Designing a nanobody against a Rhodobacterales nickel transporter

How does a protein grip a helical surface where oily side chains lie beside acidic ones? It has to cover the nonpolar patch while leaving the charges with water or a suitable partner. That is the problem posed by this site on the target, a nickel transporter from Rhodobacterales, or possibly one domain of it.

Target sequence: MINWAQLKQLEEDLGPGDTADVISLFLTEVEEAIQELYAIPPDDGPKIAATLHFLKGCASNLGFEAFADNCARGEKQAENGQVADVSVAVVDQIYRGSKLLLLKEFTANLSAEC

Starting nanobody: EVQLVESGGGLVQPGGSLTLSCAASGFTFSDYSMAWYRQAPGKKRELVAYIRNPSRILYMDSVKGRFTISRDNAKNSVYLQMNSLRAEDTAVYYCAKAKPGGLGLLAKDIDYWGQGTLVTVSS

Predicted starting complex, target first:
């Protein structure tokens, strides 16, 4: 589920063109951070937790509630030494589902590279 | 303690140029996104430009093509080159440091602001 009220507030604050650019940058940063997650050694729990914390913040600003919740759970798991329970593939899958939903329901005005 | 010190503001005619500088201290500068915001009288503080690294830069439409943001991690500094200045660019310009885990694209994600430097564009 996407929190459309969050995205509407962003558009009211920035205007439609700037909102699309800000959203596109959030998506780029999220995709880059997910690639970083794949590369983090499994014994580096603090770095895994920090990266998930970053992803959680981006997800919240985009209104990606399911993605933010998954990142929050993963962050807590990594902090508690349960890094084996953090599935980067699941993080990636939930993100891609959220992005697809955003692009389908926001008009063609969003960049294809979002 | 974290300090952000802006400089380079002043009075300039329309079409003129200014370079703003922000010297940062008290944190690991290269770990954080930096931004320039501005606040015109009676208006909300608004994002102008954002930089995380040379491949992750964003400009608001109102300044795109006229302003250039850059950073020098060796000097702990962020810069804003402002060209083709217009009267509507008149504002106090603030250097901003993003919170840990934030991008700094939204004011709520900023944890430290500079004191500001005044830019006045007037005939």
């Amino acid at each position: 589920m996407i929190n459309w009220a969050q995205l509407k507030q962003l558009e009211e604050d920035l205007g439609p063109g700037d909102t699309a650019d800000v959203i596109s940058l959030f998506l780029t940063e999220v995709e880059e951070a997910i690639q970083e997650l794949y590369a983090i050694p499994p014994d580096d729990g603090p770095k895994i937790a920090a990266t998930l914390h970053f992803l959680k913040g981006c997800a919240s600003n985009l209104g990606f509630e399911a993605f933010a919740d998954n990142c929050a759970r993963g962050e807590k798991q990594a902090e508690n030494g349960q890094v084996a329970d953090v599935s980067v593939a699941v993080v990636d899958q939930i993100y891609r589902g959220s992005k697809l939903l955003l692009l389908k329901e926001f008009t063609a005005n969003l960049s294809a590279e979002c | 303690e974290v300090q952000l010190v802006e400089s380079g503001g002043g009075l300039v005619q329309p079409g003129g140029s200014l370079t703003l500088s922000c010297a940062a201290s008290g944190f690991t500068f290269s770990d954080y996104s930096m931004a320039w915001y501005r606040q015109a009288p009676g208006k909300k503080r608004e994002l102008v430009a954002y930089i995380r690294n040379p491949s992750r830069i964003l400009y608001m439409d109102s300044v795109k093509g006229r302003f250039t943001i850059s950073r020098d991690n060796a000097k702990n500094s962020v810069y804003l080159q402002m060209n083709s200045l217009r009267a509507e660019d008149t504002a106090v310009y603030y250097c901003a440091k993003a919170k840990p885990g934030g991008l700094g694209l939204l004011a709520k994600d900023i944890d430290y602001w500079g004191q500001g430097t005044l830019v006045t564009v007037s005939s």

All structures and binding effects here are computed, and none is measured. Residues are numbered sequentially along each chain, without an antibody scheme. The nanobody, our binder, meets the target through its CDR2 and CDR3 loops and some framework. Every edit is made to the best binder so far, called the working design, and judged against it.

What follows from S to G at position 33, R to K at position 52 and R to T at position 56? S33 in CDR1 has no lasting contact. Both CDR2 arginines form salt bridges with target E29, and R56 also pairs with target E32.

Prediction: The design is superior by the score and becomes the working design. K52 keeps the bridge and lies against E29, T56 only grazes the target, and binder L106 gains contact with target F26. One positive charge may suffice here, though no single edit can take the credit.

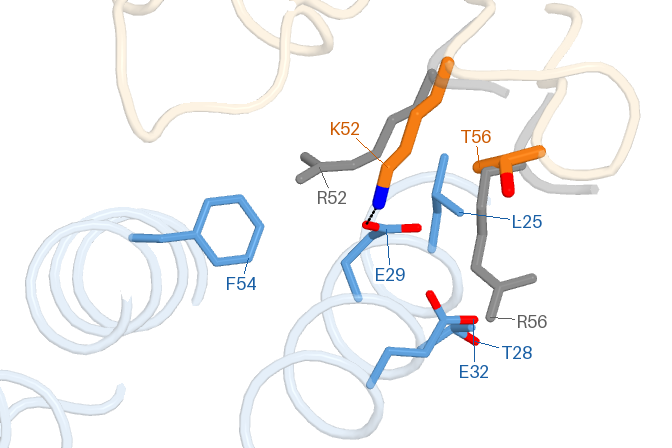
R to K at position 52 and R to T at position 56 near target E29 and E32, with old side chains gray, new ones orange and target residues blue. Only one of the repeated predictions is pictured each time, with dashes for its possible hydrogen bonds; some don't hold up in repeat predictions, and the text doesn't count them.

What about L to K at position 58, L to V at position 105 and K to Q at position 108? L58 rests on target D21, V22 and L25, L105 covers target V22, L25 and F26, and K108 hydrogen-bonds to target N61.

Prediction: The modelled interaction gets weaker. Q108 keeps the hydrogen bond, but K58 holds only L25, and V105 lets go of it. Thinner coverage of the oily patch is a likely cause.

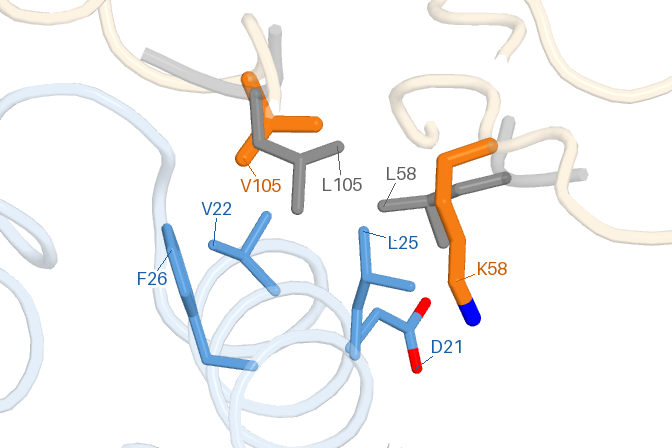
L to K at position 58 and L to V at position 105 near target D21, V22, L25 and F26.

Binder L106, in CDR3, touches target F26 and N61. How does L to W at position 106 fare?

Prediction: It is expected to impair binding. Tryptophan lies against target Q6 and L10 instead, and binder K108 loses its hydrogen bond to N61. The large ring may displace its neighbours.

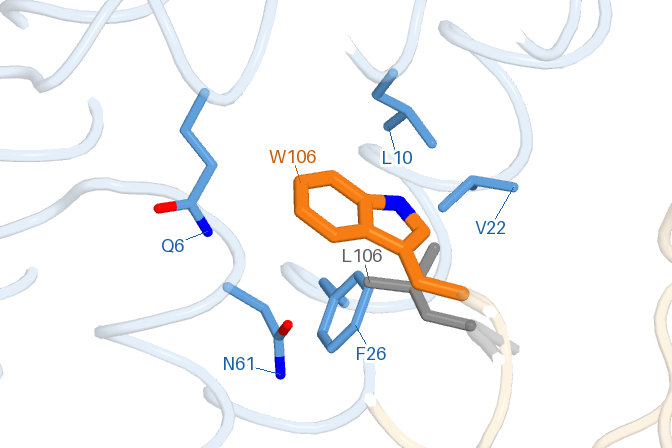
L to W at position 106 near target Q6, L10, F26 and N61.

What if we combine G to R at position 101, G to P at position 102 and L to K at position 106? Both glycines brush target F54, G101 also brushes target H53, and L106 meets target F26 and N61.

Prediction: The design is far inferior by the score. It has no reliable placement on the target, so contacts cannot explain the result. Replacing flexible glycines or adding charge might disrupt the loop.

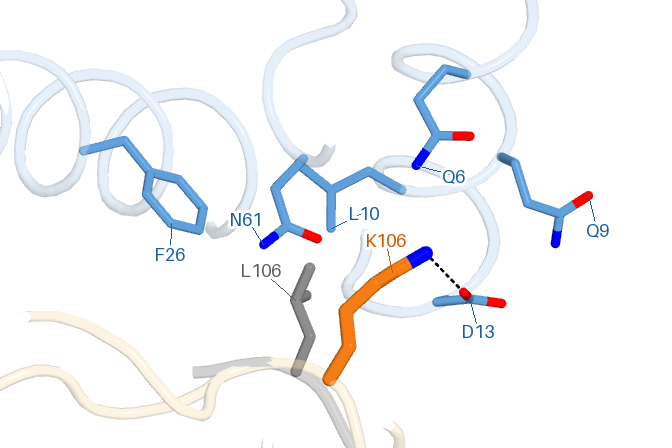
L to K at position 106 with target L10, D13, F26 and N61.

Binder D109 hydrogen-bonds to target N61. What does D to S at position 109 do?

Prediction: Modelled binding weakens. Serine hardly reaches N61, binder K108 loses its own bond there, and binder L106 leaves target F26. Aspartate may help position this whole stretch of CDR3.

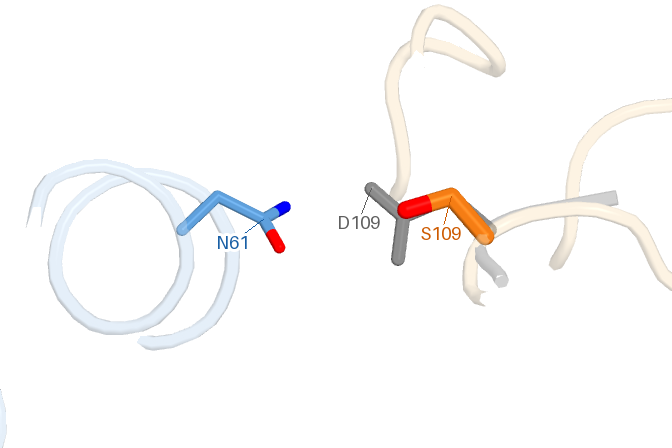
D to S at position 109 beside target N61.

Binder K52 forms a salt bridge with target E29. What comes of K to H at position 52?

Prediction: This design is inferior by the score. Histidine makes a hydrogen bond to E29 in place of the bridge. Since histidine is mostly neutral at physiological pH, the result suggests that a full positive charge matters.

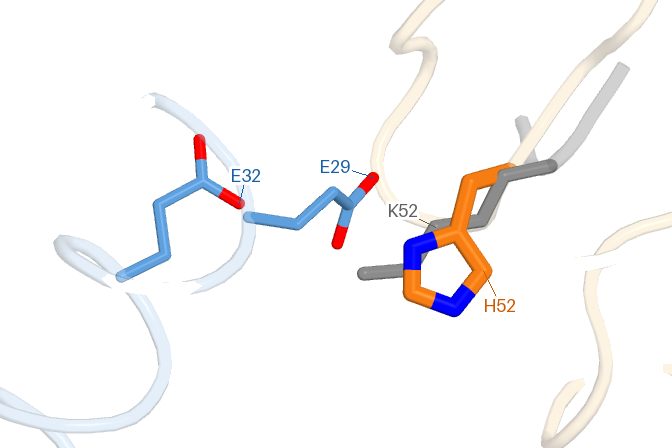
K to H at position 52 near target E29 and E32.

Return to binder L106, against target F26 and N61. What happens with L to V at position 106?

Prediction: The edit is predicted to improve binding and joins the working design. Valine only skims target L10 and N61, while binder K44 gains a salt bridge with target D13. A compact side chain may let the binder settle more comfortably. The bridge alone is an unlikely explanation, since it also appears in some inferior designs.

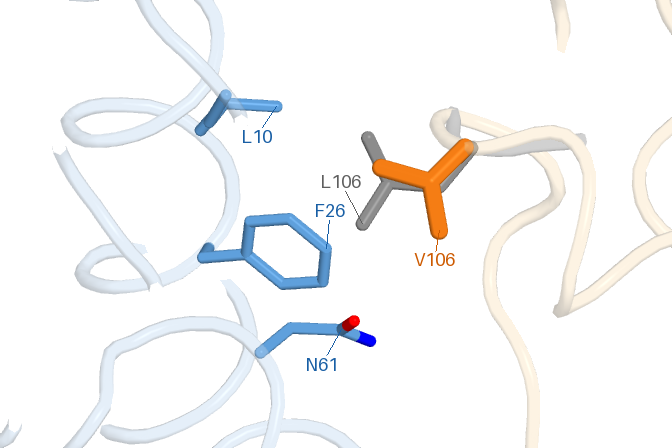
L to V at position 106 near target L10, F26 and N61.

Now take L to R at position 58, L to I at position 103 and D to H at position 109. L58 covers target D21, V22 and L25, L103 sits against target F26, E29 and F54, and D109 bonds to target N61. Which way does this go?

Prediction: The modelled interaction gets much weaker, and no trustworthy bound arrangement emerges. Disturbing two nonpolar contacts and a hydrogen bond together may be too much, but the blame cannot be divided.

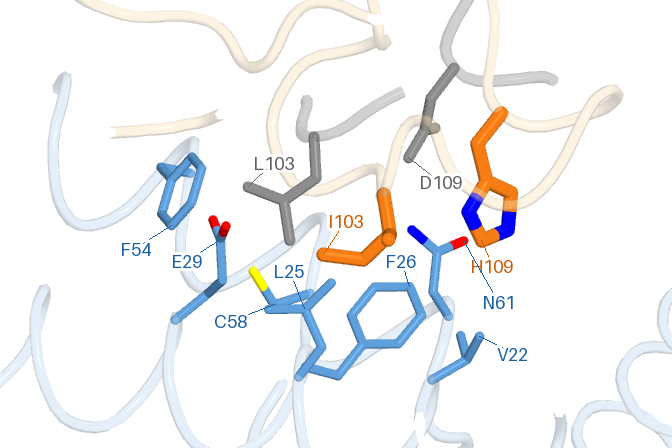
L to I at position 103 and D to H at position 109 with target F26, E29, F54 and N61.

How about V to F at position 106, D to S at position 109 and I to Y at position 110? V106 skims target L10 and N61, D109 bonds to N61, and I110 has no persistent contact.

Prediction: The combination is expected to impair binding greatly. Its placement is too uncertain to read contacts from. Serine at 109 and a large ring at 106 are each unfavorable in earlier designs, so both are suspects.

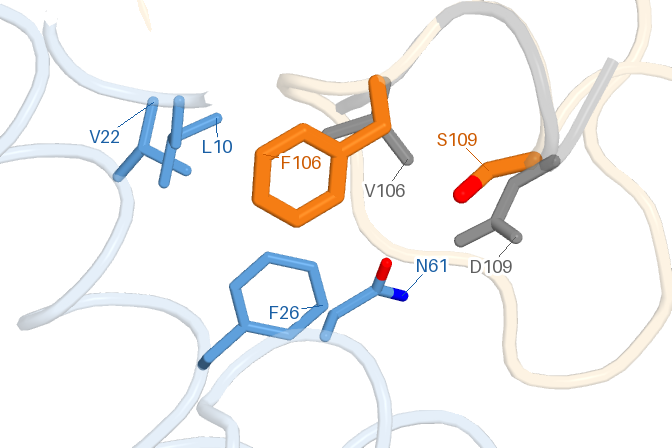
V to F at position 106 and D to S at position 109, laid onto the earlier design's pose near target L10, F26 and N61.

Binder G102 has no stable contact in the working design. What would you expect from G to Y at position 102?

Prediction: The modelled interaction gets stronger, and the edit is carried forward. Tyrosine lies over target G57, the backbone of binder P100 hydrogen-bonds to target H53, and binder L103 reaches target C58. A glycine leaves an open spot on a helix, which the ring plausibly fills.

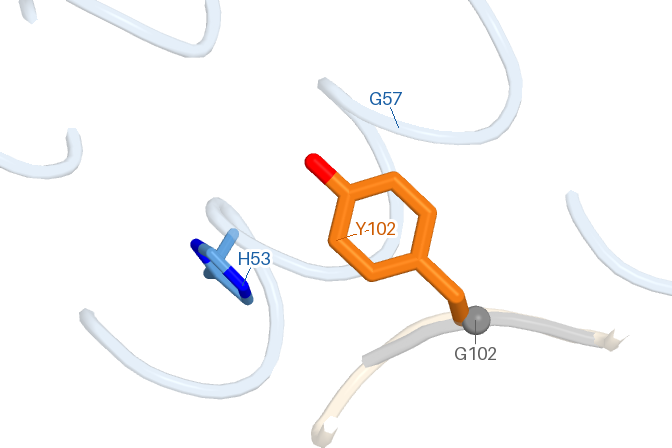
G to Y at position 102 near target H53 and G57.

Binder L105 covers target V22, L25 and F26. How does this patch take L to F at position 105?

Prediction: The score rates this design far inferior. Phenylalanine touches the same residues, but binder Y50 loses target L25, and binder L58 loses target D21 and V22. The bigger ring may prop CDR2 away from the helix.

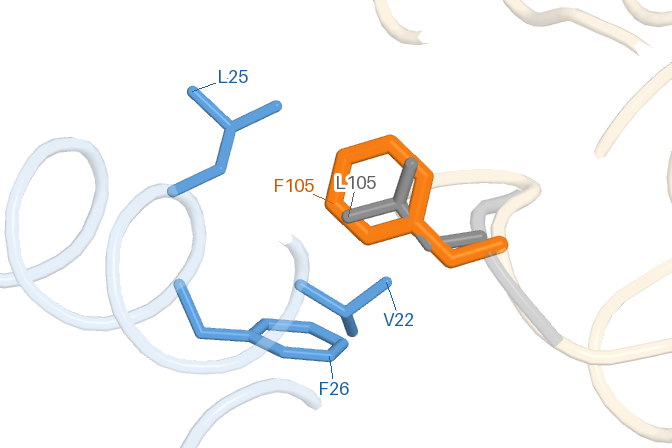
L to F at position 105 beside target V22, L25 and F26.

Binder V106 lightly touches target L10 and N61. What follows from V to H at position 106?

Prediction: Binding is predicted to be impaired. Histidine rests on L10 and hydrogen-bonds to target D13, but binder L103 loses target C58 and binder K108 loses its bond to N61. The new contacts apparently do not repay those losses.

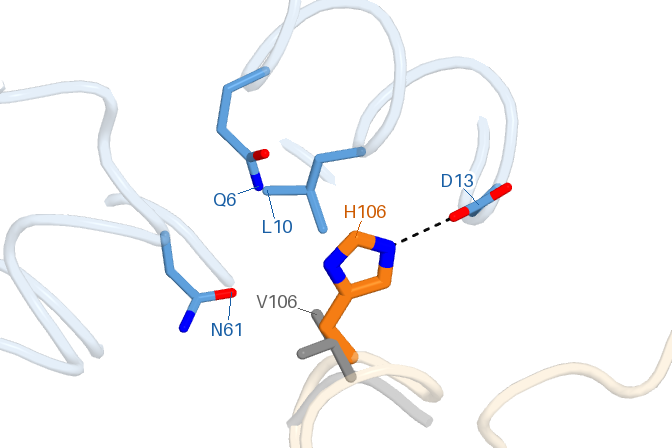
V to H at position 106 near target L10, D13 and N61.

In CDR2, binder Y50 leans on target L25. What is the effect of Y to D at position 50?

Prediction: The modelled interaction weakens sharply. Aspartate finds no lasting partner, and binder L103 slips from target C58. Losing the ring probably uncovers L25, and a negative charge may suit this acidic neighbourhood poorly.

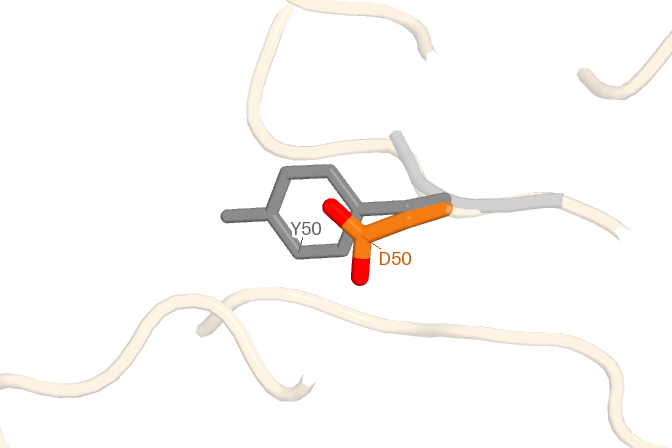
Y to D at position 50, with the old binder laid onto the new pose and no target residue near enough to draw.

Consider L to W at position 103, L to V at position 105 and K to G at position 108. L103 contacts target F26, E29, F54 and C58, L105 covers target V22, L25 and F26, and K108 bonds to target N61. Where does the balance fall?

Prediction: By the score, the design is greatly inferior. W103 keeps the leucine's partners and adds L25, but V105 retains only F26, and G108 loses the bond. Extra bulk at one position seems unable to replace contacts at the others.

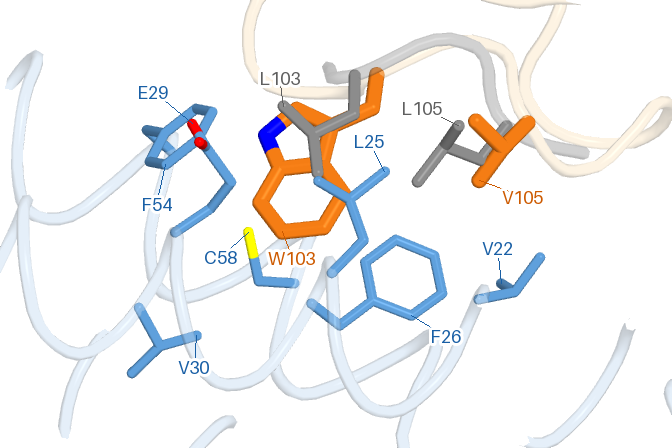
L to W at position 103 and L to V at position 105 near target V22, L25, F26 and F54.

What of G to N at position 101, Y to L at position 102 and V to Q at position 106? G101 brushes target H53 and F54, Y102 covers target G57, and V106 grazes target L10 and N61.

Prediction: These edits are predicted to impair binding severely. N101 presses on H53 and F54, L102 on G57 and Q106 on L10, yet binder P100 loses its backbone bond to H53. An altered loop shape could be responsible, although no edit is isolated.

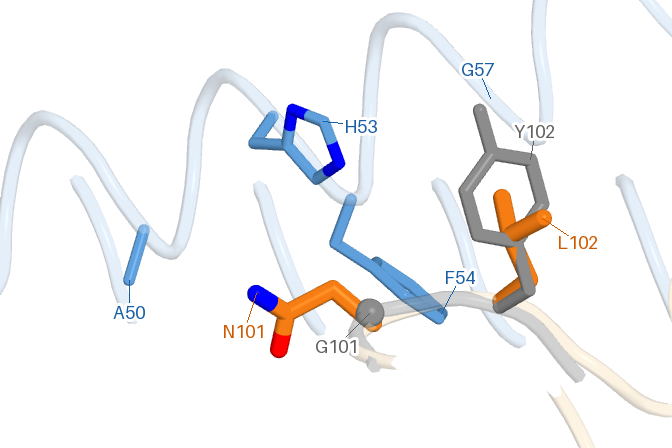
G to N at position 101 and Y to L at position 102 near target H53, F54 and G57.

With binder V106 still at the edge of target L10 and N61, how does V to S at position 106 do?

Prediction: The computed interaction gets weaker. Serine just brushes N61, binder L58 loses target D21, and binder L103 loses target C58. Alongside the other variants, this suggests that position 106 favors a side chain both compact and nonpolar.

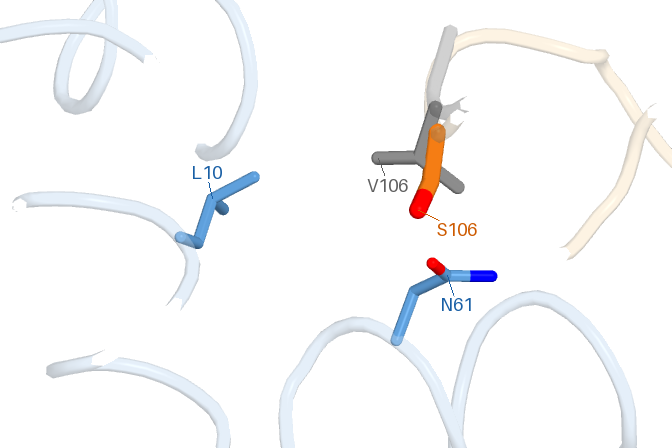
V to S at position 106 near target L10 and N61.

Binder A107 makes no regular contact with the target. What does A to E at position 107 bring?

Prediction: The score is essentially unchanged, and the working design keeps alanine. Glutamate finds no partner either, presumably leaving its charge in water.

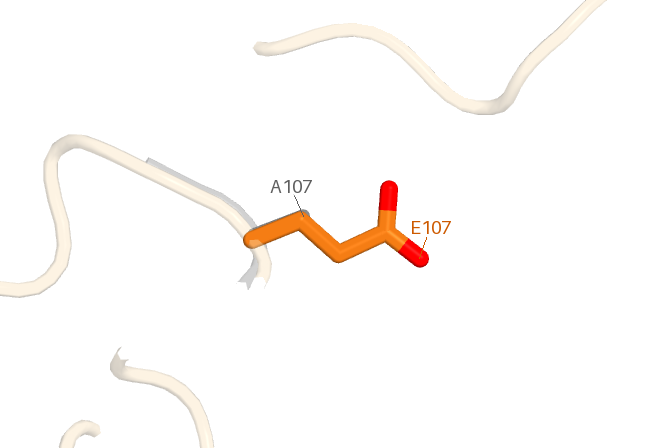
A to E at position 107, with no target residue near enough to draw.

Suppose we make Y to G at position 50, T to A at position 56 and Y to R at position 102. Y50 rests on target L25, T56 grazes target L25 and E29, and Y102 covers target G57. What results?

Prediction: Modelled binding becomes far weaker. A56 and R102 keep similar contacts, but L25 loses both binder position 50 and binder L58. The missing Y50 ring is a likely contributor, given the aspartate result there.

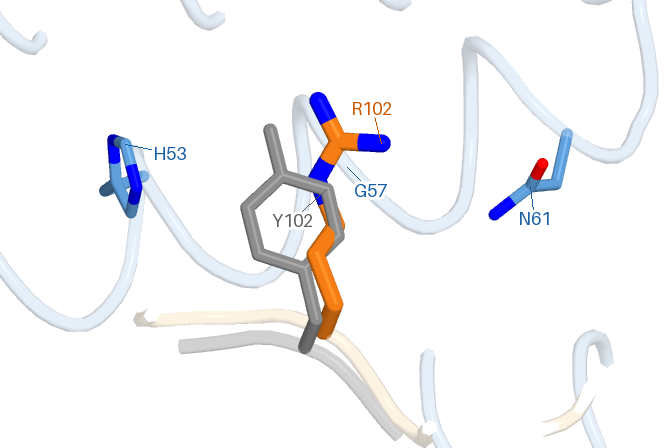
Y to R at position 102 near target H53, G57 and N61.

What happens with K to Q at position 52, T to S at position 56 and L to Y at position 58? K52 pairs with target E29, T56 skims target L25 and E29, and L58 covers target D21, V22 and L25.

Prediction: The design is far inferior by the score. Q52 loses the salt bridge, although S56 hydrogen-bonds to E29. Y58 keeps the leucine's partners, but binder Y50 leaves L25. Lost charge and crowding may both contribute.

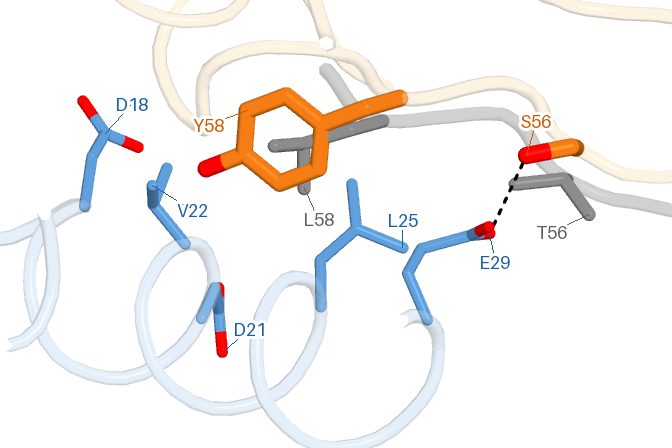
L to Y at position 58 and T to S at position 56 near target D21, V22, L25 and E29.

The best design overall carries S to G at position 33, R to K at position 52, R to T at position 56, G to Y at position 102 and L to V at position 106. It is far superior to the start by the score, and its interface is predicted with confidence.

Final sequence: EVQLVESGGGLVQPGGSLTLSCAASGFTFSDYGMAWYRQAPGKKRELVAYIKNPSTILYMDSVKGRFTISRDNAKNSVYLQMNSLRAEDTAVYYCAKAKPGYLGLVAKDIDYWGQGTLVTVSS

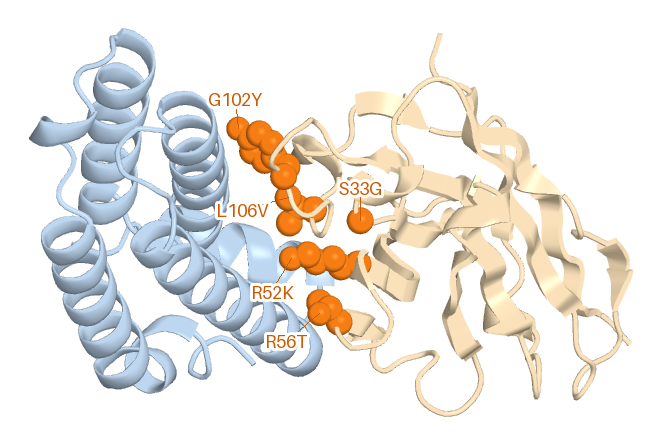
The whole final complex, with the target pale blue, the binder pale orange and side chains that differ from the start as orange spheres.

So what does this target want? The predictions favor a nonpolar centre, with binder Y50, L58, L103 and L105 together covering target V22, L25, F26, F54 and C58. Beside it, they favor tyrosine at binder position 102 over target G57 and a compact valine at 106.

Around the rim, they favor a positive charge at binder position 52 for target E29, and hydrogen bonds from binder K108 and D109 to target N61. Framework K44 and K64 add modelled salt bridges to target D13 and D21, though neither is tested by an edit.

The predictions argue against removing the ring at binder position 50, enlarging 105, shortening 109, or making 106 bulky or polar. They also suggest judging each edit by its neighbours, since a side chain can keep or gain contacts while the interface around it loses them.